Student: The target is a NUDIX hydrolase from Erysipelotrichaceae, possibly just one domain of it. The site of interest spans helices and neighboring strands.

The target sequence is: EHRGGVAIALHDTDDTFFLVTQWRYAQRKPMLEFPAGKKEIGEEPFQTAQREIVEETGYAGKDWHYLGQMVPTPAYDEEVIDMYYAEKGEFLGQHLDPDEQLNVSKMKIDNLIEEIKEGKVTDAKTMVMAFLVREYMGEKQ

The starting minibinder is: SNPLEQAAYALLASFPHSADQFEKNKDNLSKEEVREDYRFFRRIRRLLREFFDPDDPEMRPVFDRMDRILRELERMQ

Modelled complex:
């Protein structure tokens, strides 16, 4: 019984997106990722995305678009990640747990893709989302 | 060997789930949902072709199913 999770590409300006750097014990180093979180009991994926983006970045999302689903660990698990794009909305303030170690940064989507090609980004959902976001941004133009 | 190849495998593994969800829900999709699904499957096809050969016997069923879904979505728009 997997609750699933969400990941959010929150667009700032130009081609720049909010990213987080999280400590991942198994990797023994900080990991660059799109904001993400797990569903709570009774949440639909969109509700989770709206909650998590505020908690992690401090910003609400607006003008949301669904990017699709993925299974990040296909060999072991069928956990589903729902992926979203949103425009940056109102700043509401971060609500991190006291023991969370999470840094927010911004990066142009093309620079994130170069980091992926260089092997510096190893998070599967972030790799997939970067390419989906690039395609989405190209479609808007 | 290629870091992007790992991401492509994750996307490939996700495809059956996405395809199944389309088949299950297709009669209830709004026009906007049809356009969203069309864009999603088109993006998947484009990205997977960067790393996988459609004529590979293991890959042919995947691309054939994807192409069928895309044709159906085109008709629904």
């Amino acid at each position: 019984e997997h609750r699933g999770g969400v990941a959010i590409a929150l667009h700032d300006t130009d081609d720049t997106f909010f990213l987080v750097t999280q400590w991942r014990y198994a990797q023994r180093k900080p990991m660059l990722e799109f904001p993400a979180g797990k569903k709570e009991i009774g949440e639909e994926p969109f509700q989770t995305a709206q909650r998590e983006i505020v908690e992690e970045t401090g910003y609400a999302g607006k003008d949301w678009h669904y990017l699709g689903q993925m299974v990040p660990t296909p060999a072991y698990d069928e956990e589903v990640i729902d992926m979203y794009y949103a425009e940056k909305g109102e700043f509401l303030g971060q609500h991190l747990d006291p023991d969370e170690q999470l840094n927010v940064s911004k990066m142009k989507i093309d620079n994130l893709i170069e980091e992926i090609k260089e092997g510096k980004v190893t998070d599967a959902k972030t790799m997939v989302m970067a390419f989906l976001v690039r395609e989405y941004m190209g479609e808007k133009q | 060997s290629n870091p992007l190849e790992q991401a492509a495998y994750a996307l490939l593994a996700s495809f059956p789930h996405s395809a199944d969800q389309f088949e299950k829900n297709k009669d209830n999709l709004s026009k906007e949902e049809v356009r969203e699904d069309y864009r999603f499957f088109r993006r998947i096809r484009r990205l997977l072709r960067e790393f996988f050969d459609p004529d590979d016997p293991e890959m042919r069923p995947v691309f054939d199913r994807m192409d069928r879904i895309l044709r159906e979505l085109e008709r629904m728009q």

Tutor: Every structure and binding effect here comes from computation, not experiment. The starting binder has no reliable placement on the target, so we cannot say what its residues touch.

Student: Would swapping Leu4 to Gln, Ala7 to Val and Leu11 to Arg, in the binder's first helix, make it bind any differently?

Tutor: Yes, it is predicted to bind more weakly than the start. Its placement is also uncertain, though losing two leucines may remove useful hydrophobic surface.

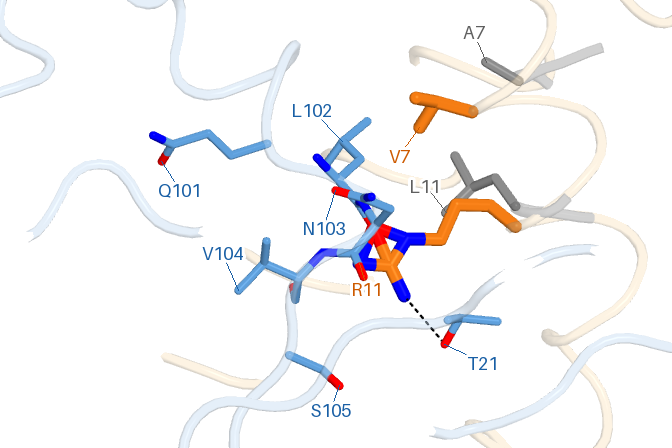
Leu11 to Arg and Ala7 to Val are overlaid near target Leu102 and Val104, with old side chains gray, new ones orange and target residues blue. Each close-up shows one of several predicted models, with close polar atoms joined by dashes; a bond that most other predictions lack is treated as absent in the text.

Student: How does Ala10 to Val and Ser14 to Leu, with Arg42 to His in the second helix, compare with the start?

Tutor: Its predicted affinity falls short. The first helix becomes greasier, but no dependable contacts emerge to explain the loss.

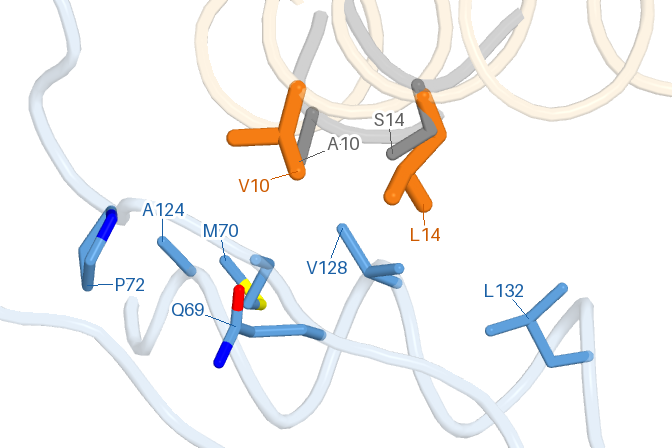
Ser14 to Leu and Ala10 to Val are overlaid near target Met70, Pro72 and Val128.

Student: Are Pro3 to Lys, Ala7 to Gly and Arg43 to Ile tolerated without loss of affinity?

Tutor: No, computed affinity drops, and the binding position stays unresolved. Glycine tends to destabilize helices, which might contribute.

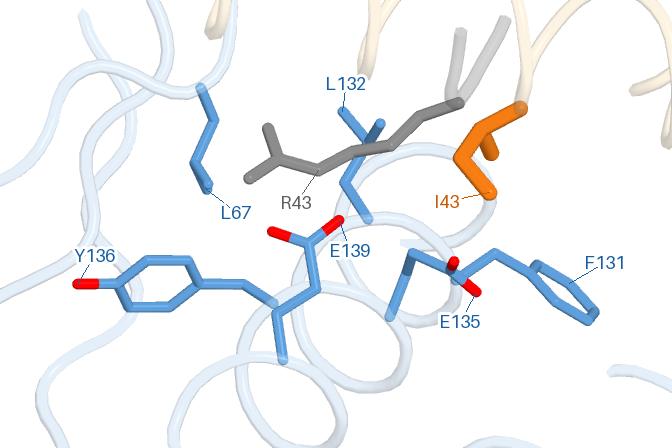
Arg43 to Ile is shown with target Leu132, Glu135 and Glu139.

Student: Would Ala10 to Glu, Phe40 to Tyr and Arg42 to Asn hurt the binder's grip?

Tutor: No, binding is expected to hold about steady. This more negatively charged candidate still finds no clear seat, and the start remains the best design so far.

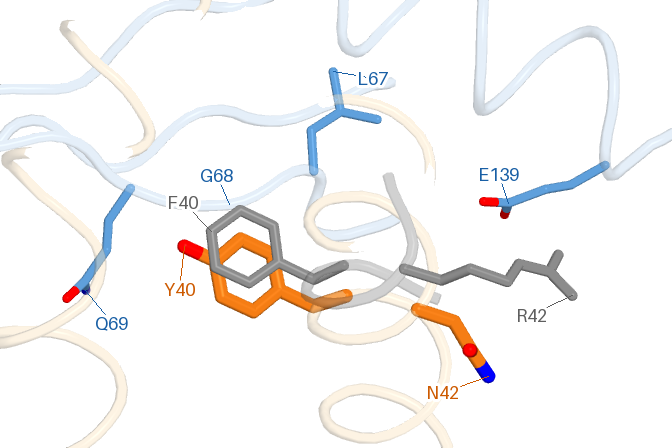
Phe40 to Tyr and Arg42 to Asn appear with target Leu67, Gln69 and Glu139.

Student: Does Ala13 to Met, in the first helix, raise, lower or preserve binding?

Tutor: It roughly preserves predicted binding. The methionine only grazes target Pro74, probably too lightly to matter, and is not kept.

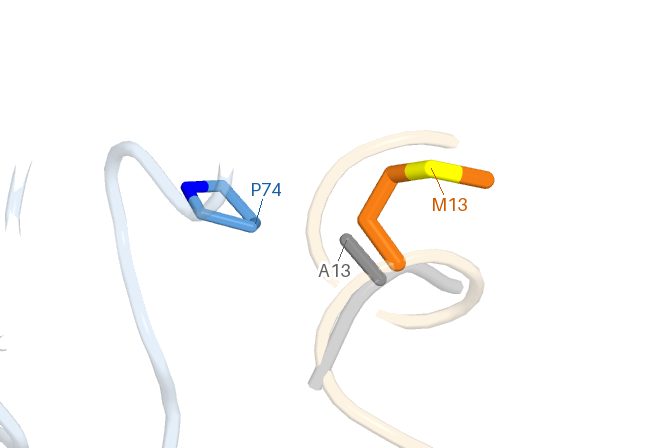
Ala13 to Met is shown with target Pro74.

Student: Would Phe40 to Tyr and Glu50 to Asp, both in the second helix, change binding?

Tutor: Yes, it is modelled as weaker. One swap adds a hydroxyl and the other shortens an acidic side chain, but without a trustworthy placement the cause is unclear.

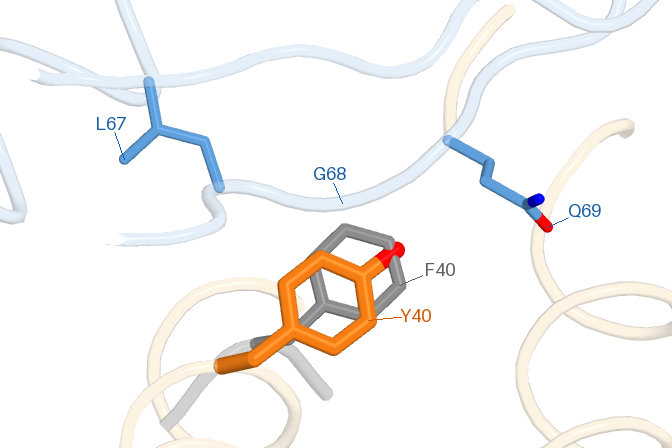
Phe40 to Tyr appears with target Leu67, Gly68 and Gln69.

Student: How does the candidate with Arg39 to His, Arg43 to Gly and Leu47 to Ser compare?

Tutor: It falls below the start in predicted affinity. Its contacts are unknown, but glycine and serine may make the second helix less stable.

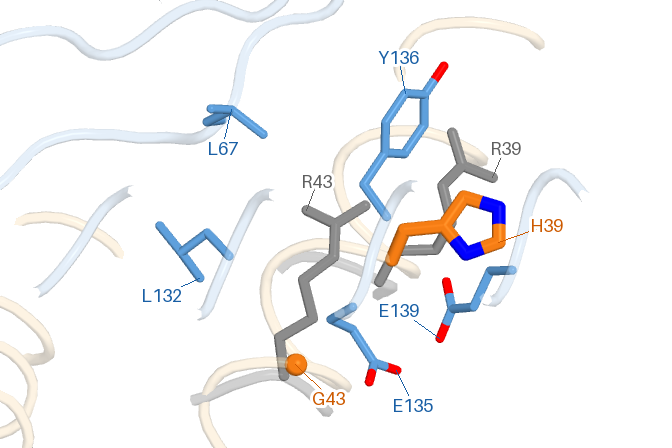
Arg43 to Gly and Arg39 to His appear with target Glu135, Tyr136 and Glu139.

Student: Are His17 to Arg and Arg39 to Gly, one in each of those helices, tolerated?

Tutor: Yes, with computed affinity about unchanged. The binder's position remains in doubt, and neither swap carries forward.

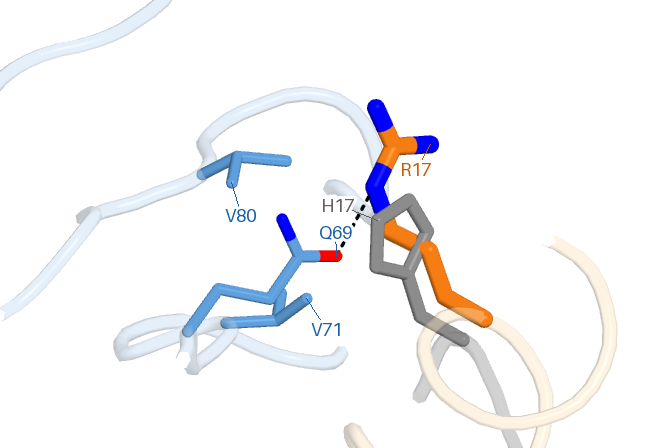
His17 to Arg is shown with target Gln69, Val71 and Val80.

Student: Would Arg39 to Phe and Leu47 to Tyr hurt its grip?

Tutor: Yes, they are predicted to weaken it. Two extra aromatic rings on the second helix yield no convincing fit, so contacts offer no explanation.

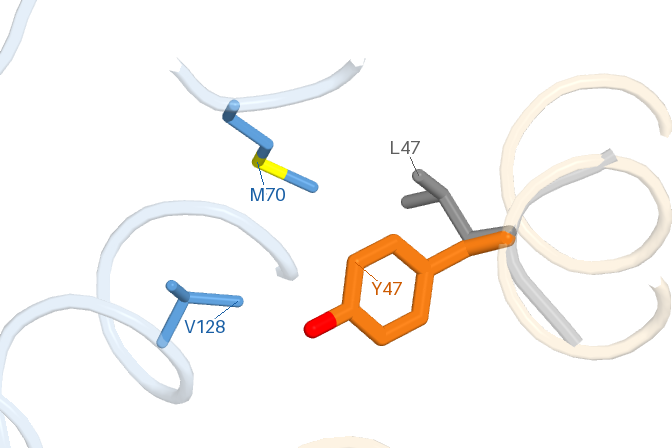
Leu47 to Tyr is overlaid near target Met70 and Val128.

Student: Do Leu4 to Phe, Phe40 to Leu and Arg43 to Gly raise, lower or preserve binding?

Tutor: They lower predicted binding, again without a settled placement. A glycine within the helix could be costly, but I cannot separate the three effects.

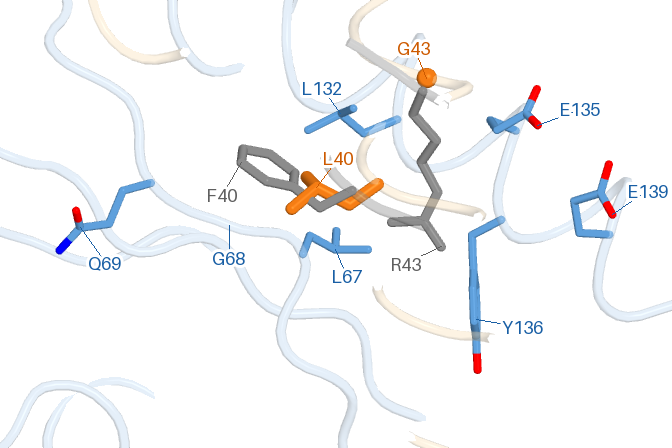
Arg43 to Gly and Phe40 to Leu appear with target Leu67, Leu132 and Glu139.

Student: Would Leu4 to Tyr alone, early in the first helix, bind any differently from the start?

Tutor: Yes, far more strongly in the prediction. The binder now has a well-defined position, with its Tyr4 against target Ile113 and Phe131. The broad ring plausibly covers this hydrophobic patch better than leucine can. This becomes the best design so far.

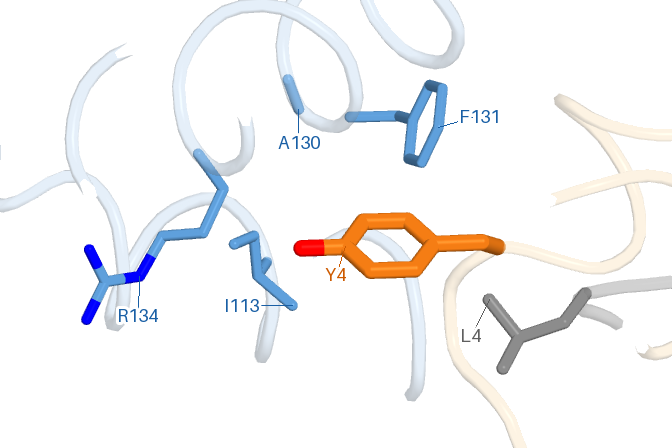
Leu4 to Tyr is overlaid near target Ile113, Ala130, Phe131 and Arg134.

Student: In that design's first helix, His17 rests on target Val71 and Val80, while Ser18 and Gln21 just brush target Gln69. How does swapping His17 to Trp, Ser18 to Asn and Gln21 to Arg compare?

Tutor: It outperforms that design in computed affinity. Trp17 keeps both valines and also lies against target Gln69. Asn18 hydrogen-bonds to that glutamine's backbone, while Arg21 both presses on the glutamine and hydrogen-bonds to it. A larger ring flanked by polar partners probably suits this partly hydrophobic, partly polar surface. No single swap can take the credit, and all three carry forward.

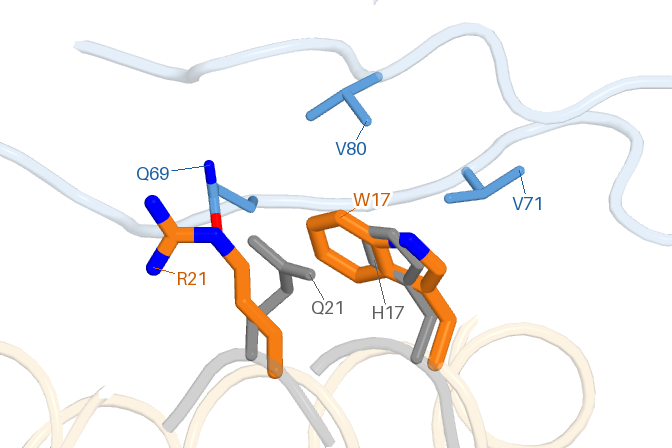
His17 to Trp and Gln21 to Arg appear with target Gln69, Val71 and Val80.

Student: Binder Pro3 now contacts target Ile113 and Lys117, and binder Ala7 contacts target Val128. Binder Arg43 lies along target Phe131, Leu132 and Glu135 and forms a salt bridge with Glu139. Are Pro3 to Tyr, Ala7 to Glu and Arg43 to Gln tolerated?

Tutor: No, predicted affinity falls sharply, and the binder loses its defined position. Likely causes include putting a charge against a hydrophobic valine and giving up the salt bridge, though the tyrosine may also contribute.

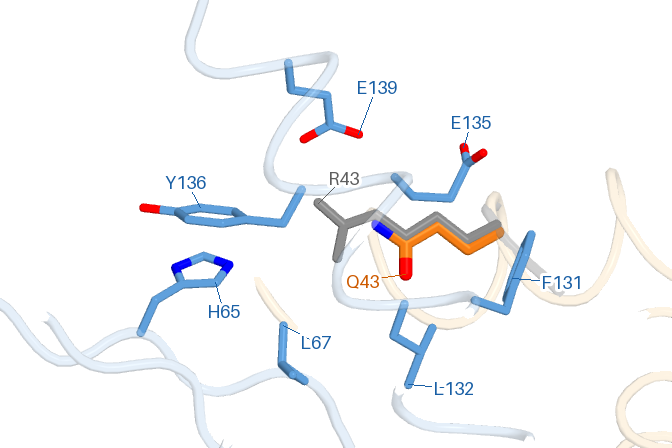
Arg43 to Gln is overlaid on the earlier pose, with target Phe131, Leu132, Glu135 and Glu139.

Student: So binder Pro3 still sits on target Ile113 and Lys117, while Glu32, in the binder's second helix, has no lasting target contact. Would Pro3 to Gly and Glu32 to Gln hurt the grip?

Tutor: No, they are predicted to improve it, and both are kept. The binder shifts, with Gly3 skimming target Ile116 through Gly119 and Gln32 still lacking a steady partner. Binder Tyr4 leaves target Ile113 and Phe131 to rest on Lys117, and the two form a backbone-to-backbone hydrogen bond. Binder Ala7 moves from target Val128 to Phe131. Removing the rigid proline may let the backbones approach, although the lost negative charge could also matter.

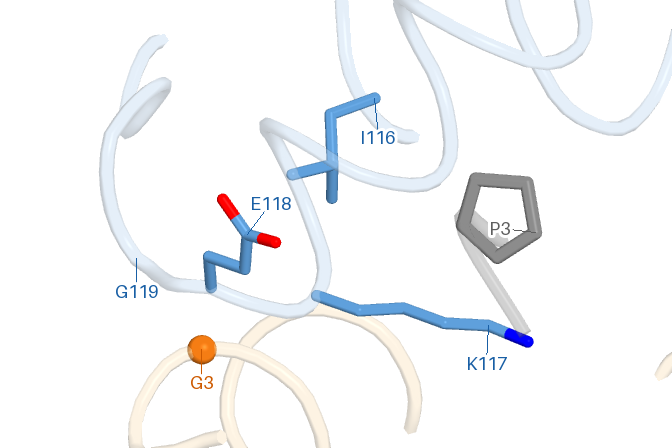
Pro3 to Gly is overlaid near target Ile116, Lys117, Glu118 and Gly119.

Student: In the binder's second helix, Glu36 leans on target Tyr66, Phe40 grazes target Leu67 through Gln69 and Leu132, and Arg46 forms salt bridges with target Glu135 and Glu139. What do Glu36 to Asp, Phe40 to Arg and Arg46 to Ala do to binding?

Tutor: They lower it in the prediction. Arg40 gains packing against target Tyr66 and Leu67, but the shorter Asp36 loses steady contact and Ala46 scarcely reaches target Glu135. The lost salt bridges are a plausible cost. Contacts also rearrange elsewhere: binder Tyr4 trades its backbone bond for contacts with target Phe131 and Arg134, and binder Leu11 leaves Phe131.

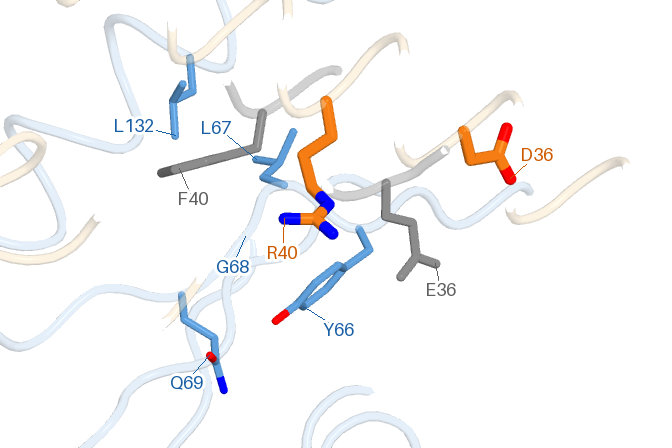
Phe40 to Arg and Glu36 to Asp appear with target Tyr66, Leu67 and Leu132.

Student: With binder Glu36 back against target Tyr66, would Glu36 to Tyr alone change binding?

Tutor: Yes, it is modelled as far weaker. The new ring still meets target Tyr66, so the local contact does not explain the drop. Despite some new contacts elsewhere, binder Tyr4 loses its backbone bond, and binder Leu11 and Ile44 come off target Phe131 and Leu132, respectively. Perhaps the bulkier residue disturbs how both helices sit.

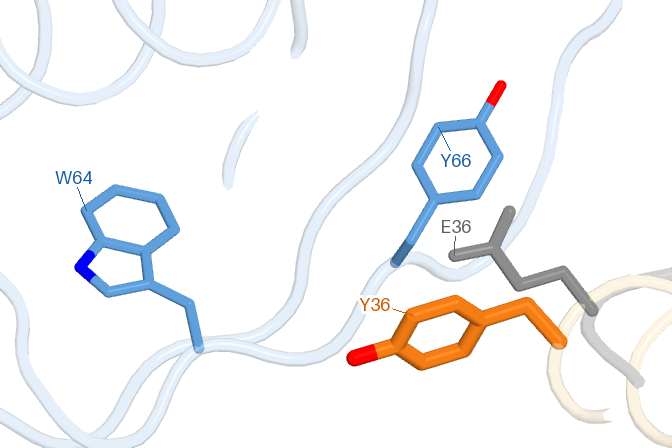
Glu36 to Tyr is shown with target Trp64 and Tyr66.

Student: In the best design so far, Tyr4 holds target Lys117, Ala10 brushes target Val128, and Asn18 bonds to the backbone of target Gln69. How does Tyr4 to Phe with Ala10 to Tyr and Asn18 to Gln compare?

Tutor: It falls short in predicted affinity. The binder shifts, placing Phe4 among target Ile113, Ala130, Phe131 and Arg134, without the bond to Lys117. Tyr10 meets target Ala124 and Gln18 keeps the hydrogen bond, but binder Ala7 and Leu11 both leave target Phe131. The new packing apparently fails to repay those losses, and we cannot blame the missing hydroxyl alone.

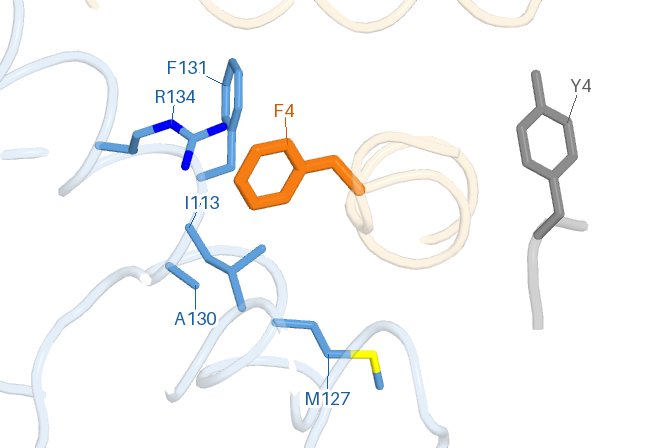
Tyr4 to Phe is overlaid near target Ile113, Ala130, Phe131 and Arg134.

Student: Binder Glu36 touches target Tyr66, and binder Leu47 nestles against target Phe131, Leu132 and Glu135. Are Glu36 to Ile and Leu47 to Tyr tolerated?

Tutor: No, computed affinity drops steeply, and no reliable placement remains. Tyrosine may be too large for the leucine's space, but position 36 is sensitive on its own, so either swap could be responsible.

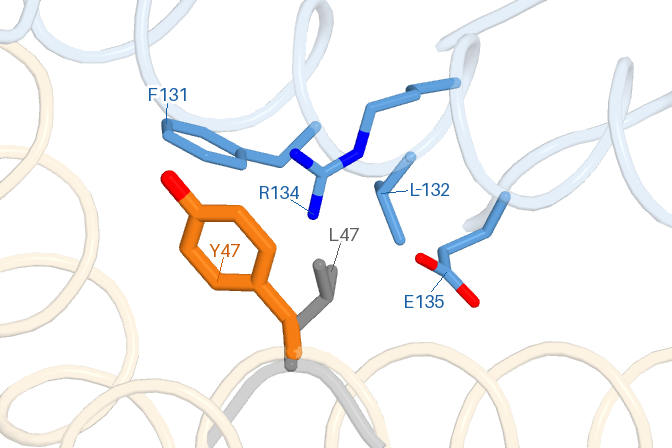
Leu47 to Tyr is overlaid on the earlier pose, with target Phe131, Leu132, Arg134 and Glu135.

Student: Which design comes out best overall?

Tutor: The one combining Pro3 to Gly, Leu4 to Tyr, His17 to Trp, Ser18 to Asn, Gln21 to Arg and Glu32 to Gln. It is predicted to bind far better than the start, with a confidently modelled interface.

Its sequence is: SNGYEQAAYALLASFPWNADRFEKNKDNLSKQEVREDYRFFRRIRRLLREFFDPDDPEMRPVFDRMDRILRELERMQ

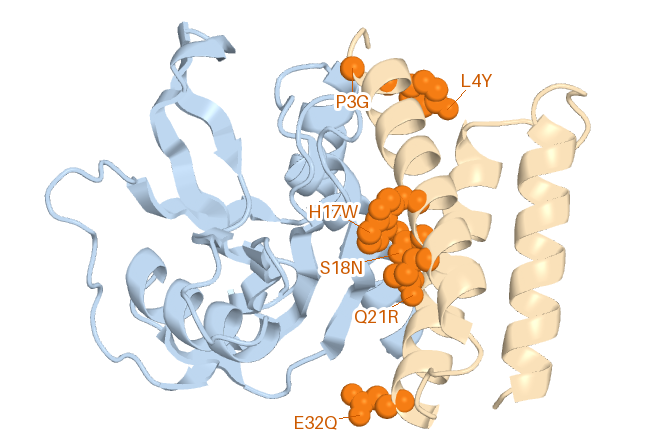
The whole final complex shows the target in pale blue and the binder in pale orange, with side chains that differ from the start as orange spheres.

Student: What does this target want from a binder?

Tutor: The predictions favor a hydrophobic center with polar contacts around it. Binder Ala7, Leu11, Leu47 and Phe51 gather on target Phe131, with Leu11 also covering target Val128, and Ile44 and Leu47 covering target Leu132.

In the binder's first helix, they favor tyrosine at position 4, the only swap that helps in isolation. With glycine beside it, its backbone bonds to target Lys117. Farther along, they favor a large aromatic at 17 over target Val71 and Val80, together with hydrogen-bonding side chains at 18 and 21 for target Gln69.

In the second helix, they favor keeping Glu36 against target Tyr66 and matching charges: binder Arg43 with target Glu139, binder Arg46 with target Glu135 and Glu139, and binder Glu50 with target Arg134.

They argue clearly against tyrosine at 36. More tentatively, since these swaps come in groups, they argue against putting charge at 7 or 11, removing the arginines at 43 or 46, or replacing Leu47 with serine or tyrosine.